Side-chain changes in a minibinder against a dioxygenase beta subunit

The starting design is a 63-residue minibinder that pairs its fourth strand with a strand of the target, the beta subunit of 3-phenylpropionate/cinnamic acid dioxygenase from Halobacteria. All structures and effects on binding described here are computational predictions, not measurements.

Target: MSQRATQKSDHELHYECVSFYNHEAELLDTKELEQWLELMTEDIRYDMPLRVTRDRGSDRSEFSDEGFNYREDWSTLEARIERFQSEFAWSEDPPTRTRHFVSNVRVKDVDGDEISVKNNLLLFLAQGEEADGTTISAERHDVLRRVDGELKLAERDIRLDHTVLPMKNISVFF

Starting design: MKIRIVKLDEDRKLIFITDVEDPDEKADYTVYYINGDYYQQFYFEGLTFEQTKELLLRVVEQQ

Backbone model:
């Protein structure tokens, strides 16, 4: 095993991660939410800790260890998807249009079948006929797990650059 | 299941939901923040009632 072969494997892994995120973003933006859930492992953990304003000079993390916007597993994600699909089917309001821009994908660690990956998410939201959209910015801390040769999402920790989410758009997935 | 309601003002309230009866014990809370026609759901783990309320107020009051 040469150094050149190992380097190509790292590049190939990075591209594989980028391809996973491109596919995921397409599923989310086209509202293929059942297929999106199939990208998850059955033991998925999907969290968004609260961003807490700290005093200047504080050593404490800007993210809470005890408070969360989302604290999801498979069954709660499935329930959210079912609720979204029900609201979409019966609502006269146009569904929120989304665009997930995923960039700056960084492989941080490889441990057996698990790959620790960070990425930046810029999420644009547009509702109805409003002139302006809403932009949400976050860094995602993911664990991707190789299952039968395919990458799946096993953990996602969403580090929002905002303190609160827009209240009207609780059915958006990150 | 125990439900506690805290009215913040005319337009806003918090609804705390937990399985632990004693507010001085650490518990897991689901909290609905209602602001007029909107609501947002929050989750808290391993905090007393007052700690949960304090943390959420810091977030929603931008302190």
């Amino acid at each position: 095993m040469s150094q050149r072969a190992t380097q190509k494997s790292d590049h190939e892994l990075h591209y594989e991660c980028v391809s996973f995120y491109n596919h995921e973003a397409e599923l989310l933006d086209t509202k293929e939410l059942e297929q999106w859930l199939e990208l998850m492992t059955e033991d998925i953990r999907y969290d968004m800790p609260l961003r807490v304003t700290r005093d200047r000079g504080s050593d404490r993390s800007e993210f809470s260890d005890e408070g969360f916007n989302y604290r999801e597993d498979w069954s709660t994600l499935e329930a959210r998807i079912e609720r979204f699909q029900s609201e979409f089917a019966w609502s006269e309001d146009p569904p929120t249009r989304t665009r997930h821009f995923v960039s700056n994908v960084r492989v941080k660690d490889v441990d057996g079948d698990e790959i620790s990956v960070k990425n930046n998410l810029l999420l644009f939201l547009a509702q109805g006929e409003e002139a302006d959209g809403t932009t949400i910015s976050a860094e995602r801390h993911d664990v991707l797990r190789r299952v039968d040769g395919e990458l799946k999402l096993a953990e996602r920790d969403i580090r929002l650059d905002h303190t609160v989410l827009p209240m009207k758009n609780i059915s958006v997935f990150f | 299941m125990k439900i506690r309601i805290v009215k913040l003002d005319e337009d806003r309230k918090l609804i705390f939901i937990t399985d632990v009866e004693d507010p001085d014990e650490k518990a897991d809370y689901t909290v609905y923040y209602i602001n007029g026609d909107y609501y947002q759901q929050f989750y808290f783990e391993g905090l007393t009632f007052e700690q949960t309320k304090e943390l959420l107020l810091r977030v929603v009051e931008q302190q």

Binder Y43 and E45 make backbone hydrogen bonds with target F68 and E66. Binder F42, F44, L55 and V59 cover the nonpolar side chains of target L50 and V52, while binder Y38 and Q40 reach target K168 and L165. This design is the first lead.

Step 1. Y43->F, F44->Y, R58->E and Q63->R are made together. Y43 lies against target N69, Y70 and R71, F44 against target L50 and G67, R58 near the like-charged target R60, and Q63 just within reach of target T53. After these changes, the binder is predicted to hold the target far more loosely than the current lead does. No reliable pose emerges. A hydroxyl at position 44 may suit its nonpolar surroundings poorly, but no change is isolated.

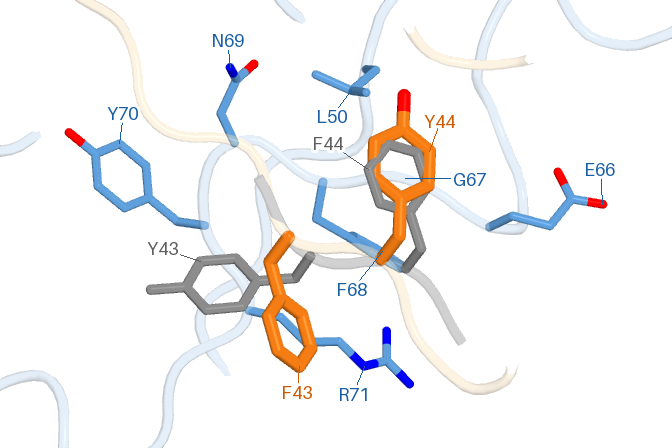
Y43->F and F44->Y near target L50 and E66 to R71, with old side chains in gray, new ones in orange and target residues in blue. The close-ups each come from a single predicted structure, whose polar contacts are dashed; only those that persist from model to model count as bonds in the text.

Step 2. L55->V changes a helix residue that rests on target V52. Under this change, the modelled interface becomes weaker. Valine only grazes target L50 and V52, so it is probably too short to fill the space.

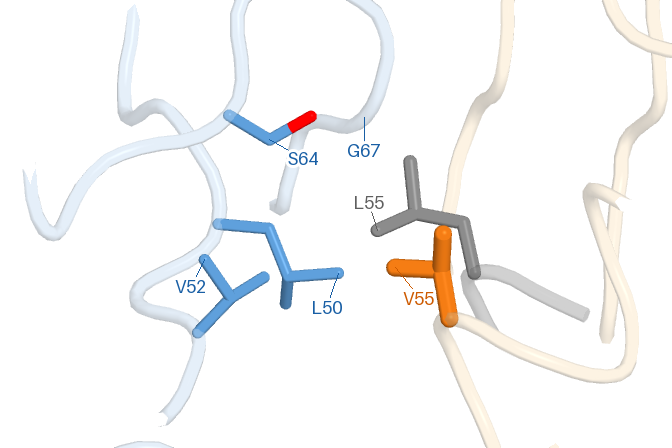
L55->V with target L50, V52, S64 and G67.

Step 3. Q63->N shortens the last residue, which brushes target T53. The predicted interaction with the target is essentially unaffected, and the change is not kept. N63 has no lasting contact, while binder Y38 gains a hydrogen bond to the backbone of target L165. The chain end appears to contribute little.

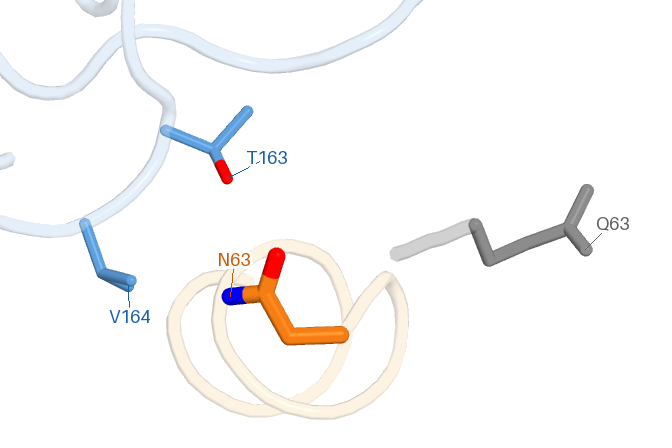
Q63->N near target T163 and V164, with the old binder laid onto the new pose.

Step 4. Q40->K, Y43->R, E45->S and L47->V all fall on the fourth strand. Q40 hydrogen-bonds to target N69, Y43 and E45 both contact target R71, E45 through a salt bridge, and L47 leans on target E66. The substitutions greatly reduce predicted affinity, leaving no dependable pose. Removing an acid and adding a base beside target R71 could turn attraction into repulsion, though the other changes may contribute.

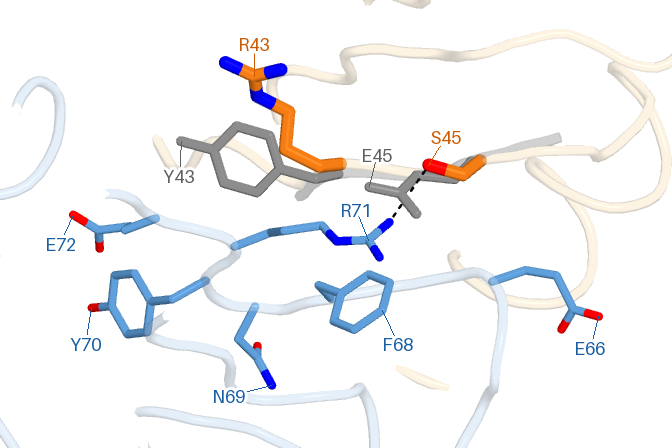
Y43->R and E45->S with target E66 and F68 to E72.

Step 5. Q40->M, F42->H, Y43->V and Q62->D are combined. Q40 contacts target N69 and L165, F42 covers target L50, Y43 spans target N69 to R71, and Q62 skims target T163 and V164. Afterward, the binder is expected to hold on far more loosely than the current lead. Its placement is uncertain. Losing the Q40 hydrogen bond and putting a polar ring against target L50 are both plausible costs.

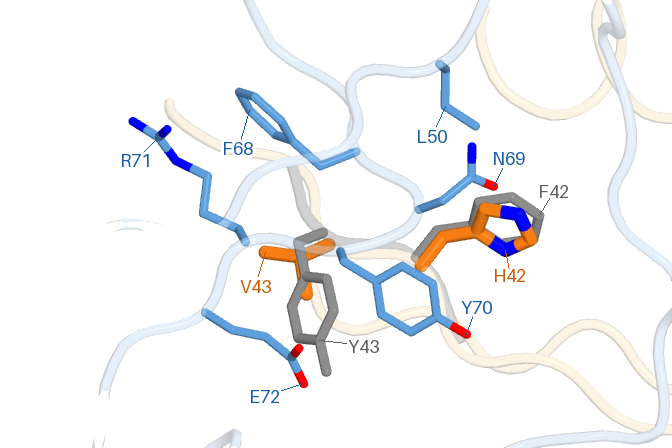
Y43->V and F42->H with target L50 and F68 to E72.

Step 6. Y43->D replaces the ring lying along target N69, Y70 and R71. Under this change, the computed interface weakens. D43 keeps the backbone bond to target F68 and still touches target R71, but forms no salt bridge. Aspartate is a poor strand former, which may matter in the middle of a strand pairing.

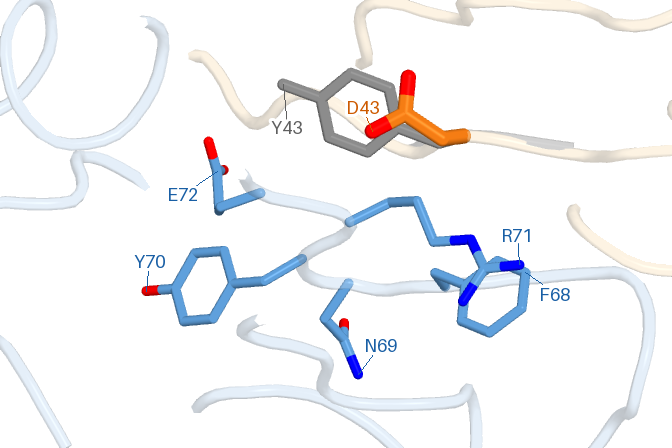
Y43->D with target F68 to E72.

Step 7. Y38->L, Y39->F, F42->W and Y43->F change four aromatic residues. Y38 hydrogen-bonds to target K168, Y39 grazes target I170, F42 covers target L50, and Y43 lies along target N69 to R71. The predicted interaction benefits, and the variant becomes the current lead. L38 settles on target P166 and M167, and F39 on target K168. W42 bridges target L50, N69 and V164, hydrogen-bonding to N69, while F43 keeps only the backbone bond. Binder Q40 trades its bond to target N69 for one to the target L165 backbone, and binder Y33 and Q40 meet target V164. Broader coverage of this loop probably helps, although credit belongs to the set.

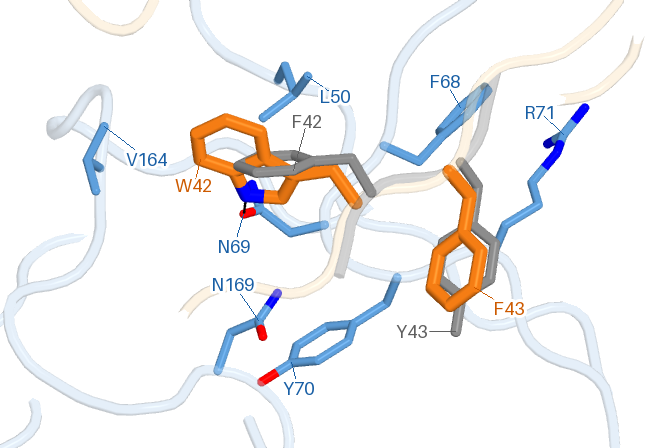
Y43->F and F42->W with target L50, F68 to R71, V164 and N169.

Step 8. Q51->E changes a helix residue with no persistent target contact. The substitution enhances predicted affinity and is carried forward. E51 also stays clear of the target, but binder R58 gains a salt bridge to target D55. Any effect is presumably indirect, perhaps through the helix or the overall charge.

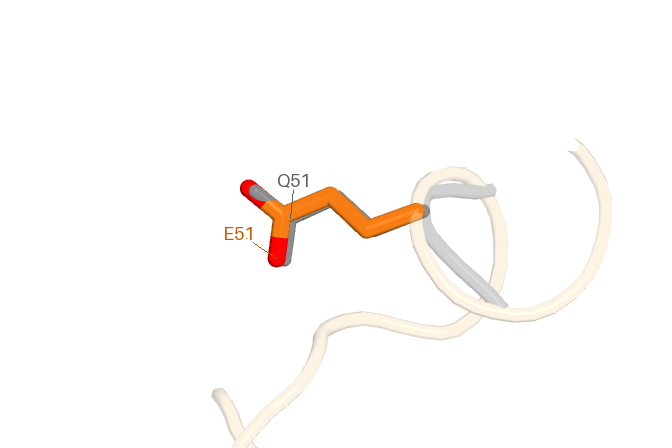
Q51->E, with no target residue close enough to be drawn.

Step 9. R58->A and E61->R are paired. R58 bonds to target T53 through its backbone and forms the salt bridge to target D55, while E61 hydrogen-bonds to target T53. After these changes, the modelled binder holds on more loosely than the current lead. A58 retains the backbone bonds but loses the salt bridge, and R61 hardly reaches target T53. The missing charge pair is a plausible but unisolated cause.

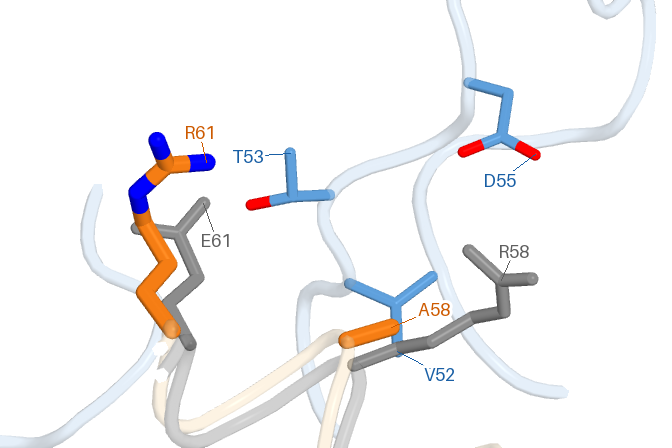
R58->A and E61->R with target V52, T53 and D55.

Step 10. F39->Y and F43->Q are made together. F39 rests on target K168 and I170, and F43 offers only its backbone bond to target F68. Under these changes, the predicted interface is about as strong as before, and the lead stands. Y39 still meets target K168, and Q43 keeps the backbone bond. Position 43 apparently needs no ring in this setting.

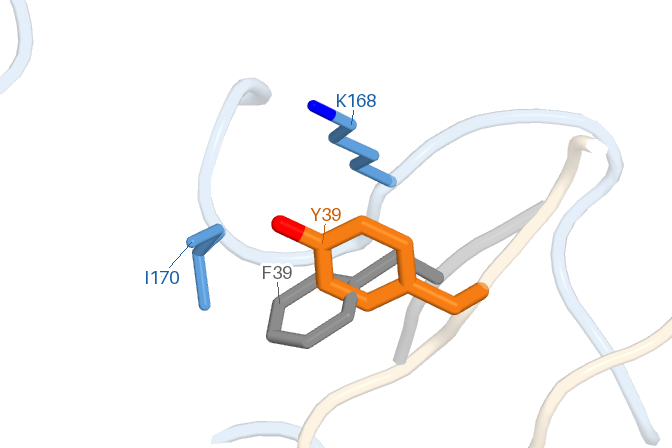
F39->Y with target K168 and I170.

Step 11. Q41->R, F44->Y, L55->K and R58->L are combined. Q41 contacts target N169 and I170, F44 target L50 and G67, L55 target V52 and S64, and R58 target T53 and D55. The computed interaction suffers badly, and no trustworthy pose is found. A hydroxyl and a charge enter the nonpolar patch as the salt bridge is removed, and any of these could contribute.

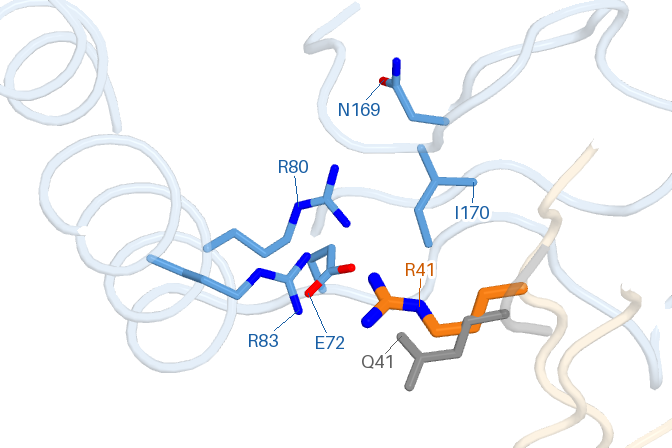
Q41->R with target E72, R80, R83, N169 and I170.

Step 12. V59->A trims a helix residue that sits against target L50 and T163. The substitution sharply reduces predicted affinity. Alanine makes only glancing contacts with target L50, R51, T163 and V164, and binder R58 loses a backbone bond to target T53. Valine likely fills a pocket that seats the helix.

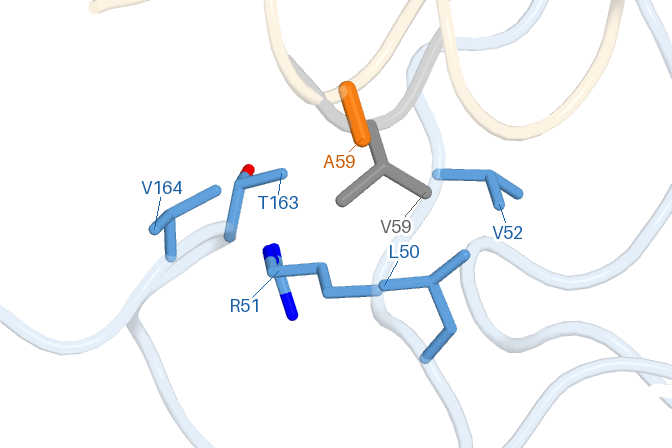
V59->A with target L50, R51, V52, T163 and V164.

Step 13. W42->H, F44->M, L55->K and E61->D are introduced. W42 and F44 share target L50, L55 rests on target V52 and S64, and E61 bonds to target T53. With these changes, the binder is predicted to hold on far more loosely than the current lead, and it has no convincing pose. Losing much of the nonpolar core at once is the likely reason.

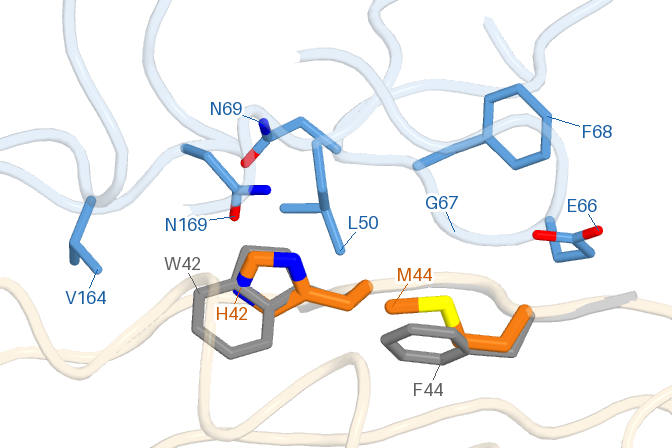
W42->H and F44->M near target L50, G67, N69 and V164, with the variant laid onto the earlier design's pose.

Step 14. I5->T changes a first-strand residue with no regular target contact, and E61->K changes one that hydrogen-bonds to target T53. Under these changes, the modelled interface becomes stronger, and both enter the current lead. Neither new residue holds a contact with the target, so the contacts do not explain the gain. The E61 bond appears dispensable, which points toward R58->A as the cost in step 9.

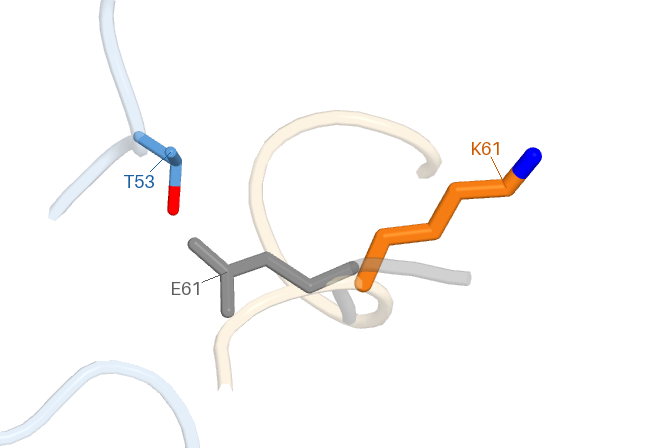
E61->K with target T53.

Step 15. Q40->W, F44->D, L47->K and R58->N are made together. Q40 bonds to the backbone of target L165 and M167, F44 covers target L50 and G67, L47 meets target E66, and R58 holds target T53 and D55. The predicted interaction suffers severely. The binder shifts, W40 lands on target L50, and D44, K47 and N58 have no stable contacts. Binder Q41 now pairs with target F68, suggesting that the strand slips out of register once its anchors are gone.

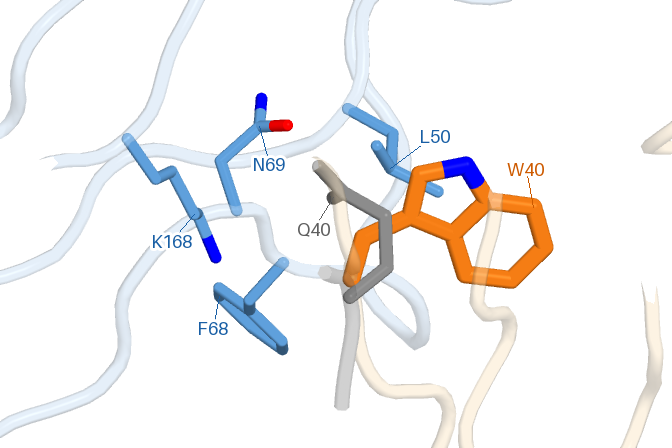
Q40->W near target L50, F68, N69 and K168, with the old binder laid onto the new pose.

Step 16. L55->V and R58->E change the helix. L55 rests on target V52 and S64, while R58 bonds to target T53 and D55 and lies near target R60. The substitutions reduce computed affinity. V55 scarcely reaches its partners. E58 touches target V52 and pairs with target R54, and binder K61 takes over target D55, but position 58 loses its bonds to target T53. The new salt bridges apparently do not compensate, and L55->V alone is already costly in step 2.

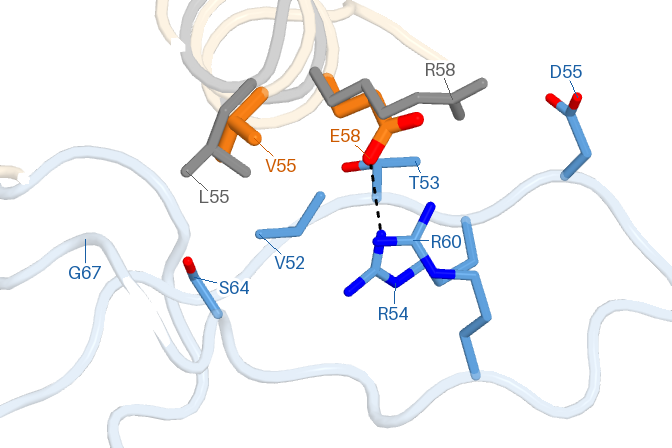
R58->E and L55->V with target V52 to D55, R60 and S64.

Step 17. L38->Y, Q40->V, W42->V and R58->Y are combined. L38 lies on target P166 and M167, Q40 bonds to the same loop, W42 spans target L50, N69 and V164, and R58 holds target T53 and D55. After these changes, the binder is expected to hold on far more loosely than the current lead. Y38 moves to target K168, V40 loses contact, V42 reaches only target L50, and Y58 keeps target T53 without the salt bridge. The small valines probably leave the loop around target V164 unsupported.

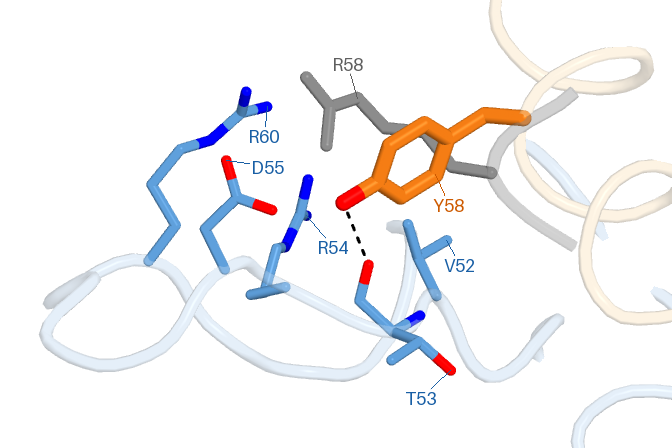
R58->Y with target V52 to D55 and R60.

The best design is the lead from step 14, carrying I5->T, Y38->L, Y39->F, F42->W, Y43->F, Q51->E and E61->K. Its interface is modelled with confidence, and it is predicted to bind far better than the start.

Final design: MKIRTVKLDEDRKLIFITDVEDPDEKADYTVYYINGDLFQQWFFEGLTFEETKELLLRVVKQQ

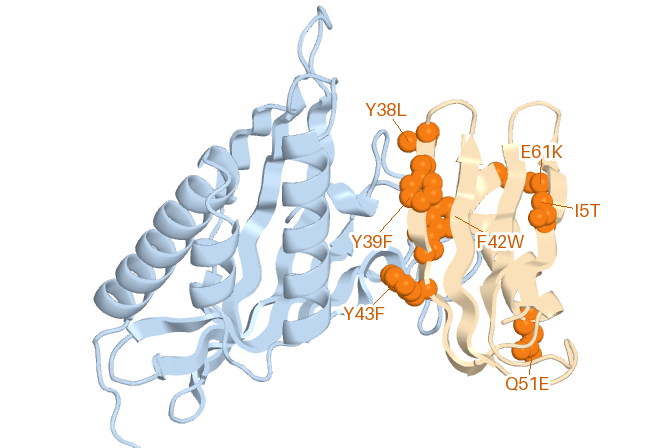
The final complex, with the target in pale blue, the binder in pale orange and side chains that differ from the start as orange spheres.

The predictions favor a binder strand paired with target E66 and F68, beside a well-filled nonpolar patch over target L50 and V52. Binder V59 and L55 have the clearest support, since shrinking either alone is costly. They also favor a large aromatic at binder position 42, phenylalanine at 44, and nonpolar residues at 38 and 39 against target P166 to K168, though this evidence comes from combined changes.

With the same caveat, the favored polar anchors are binder Q40 for the backbone of target L165 and M167, binder E45 for target R71, and binder R58 for target T53 and D55. Binder position 43 accepts phenylalanine or glutamine, and position 63 seems to matter little. The predictions argue against aspartate at 43, smaller side chains at 55 and 59, and polar or charged groups in the patch over target L50 and V52.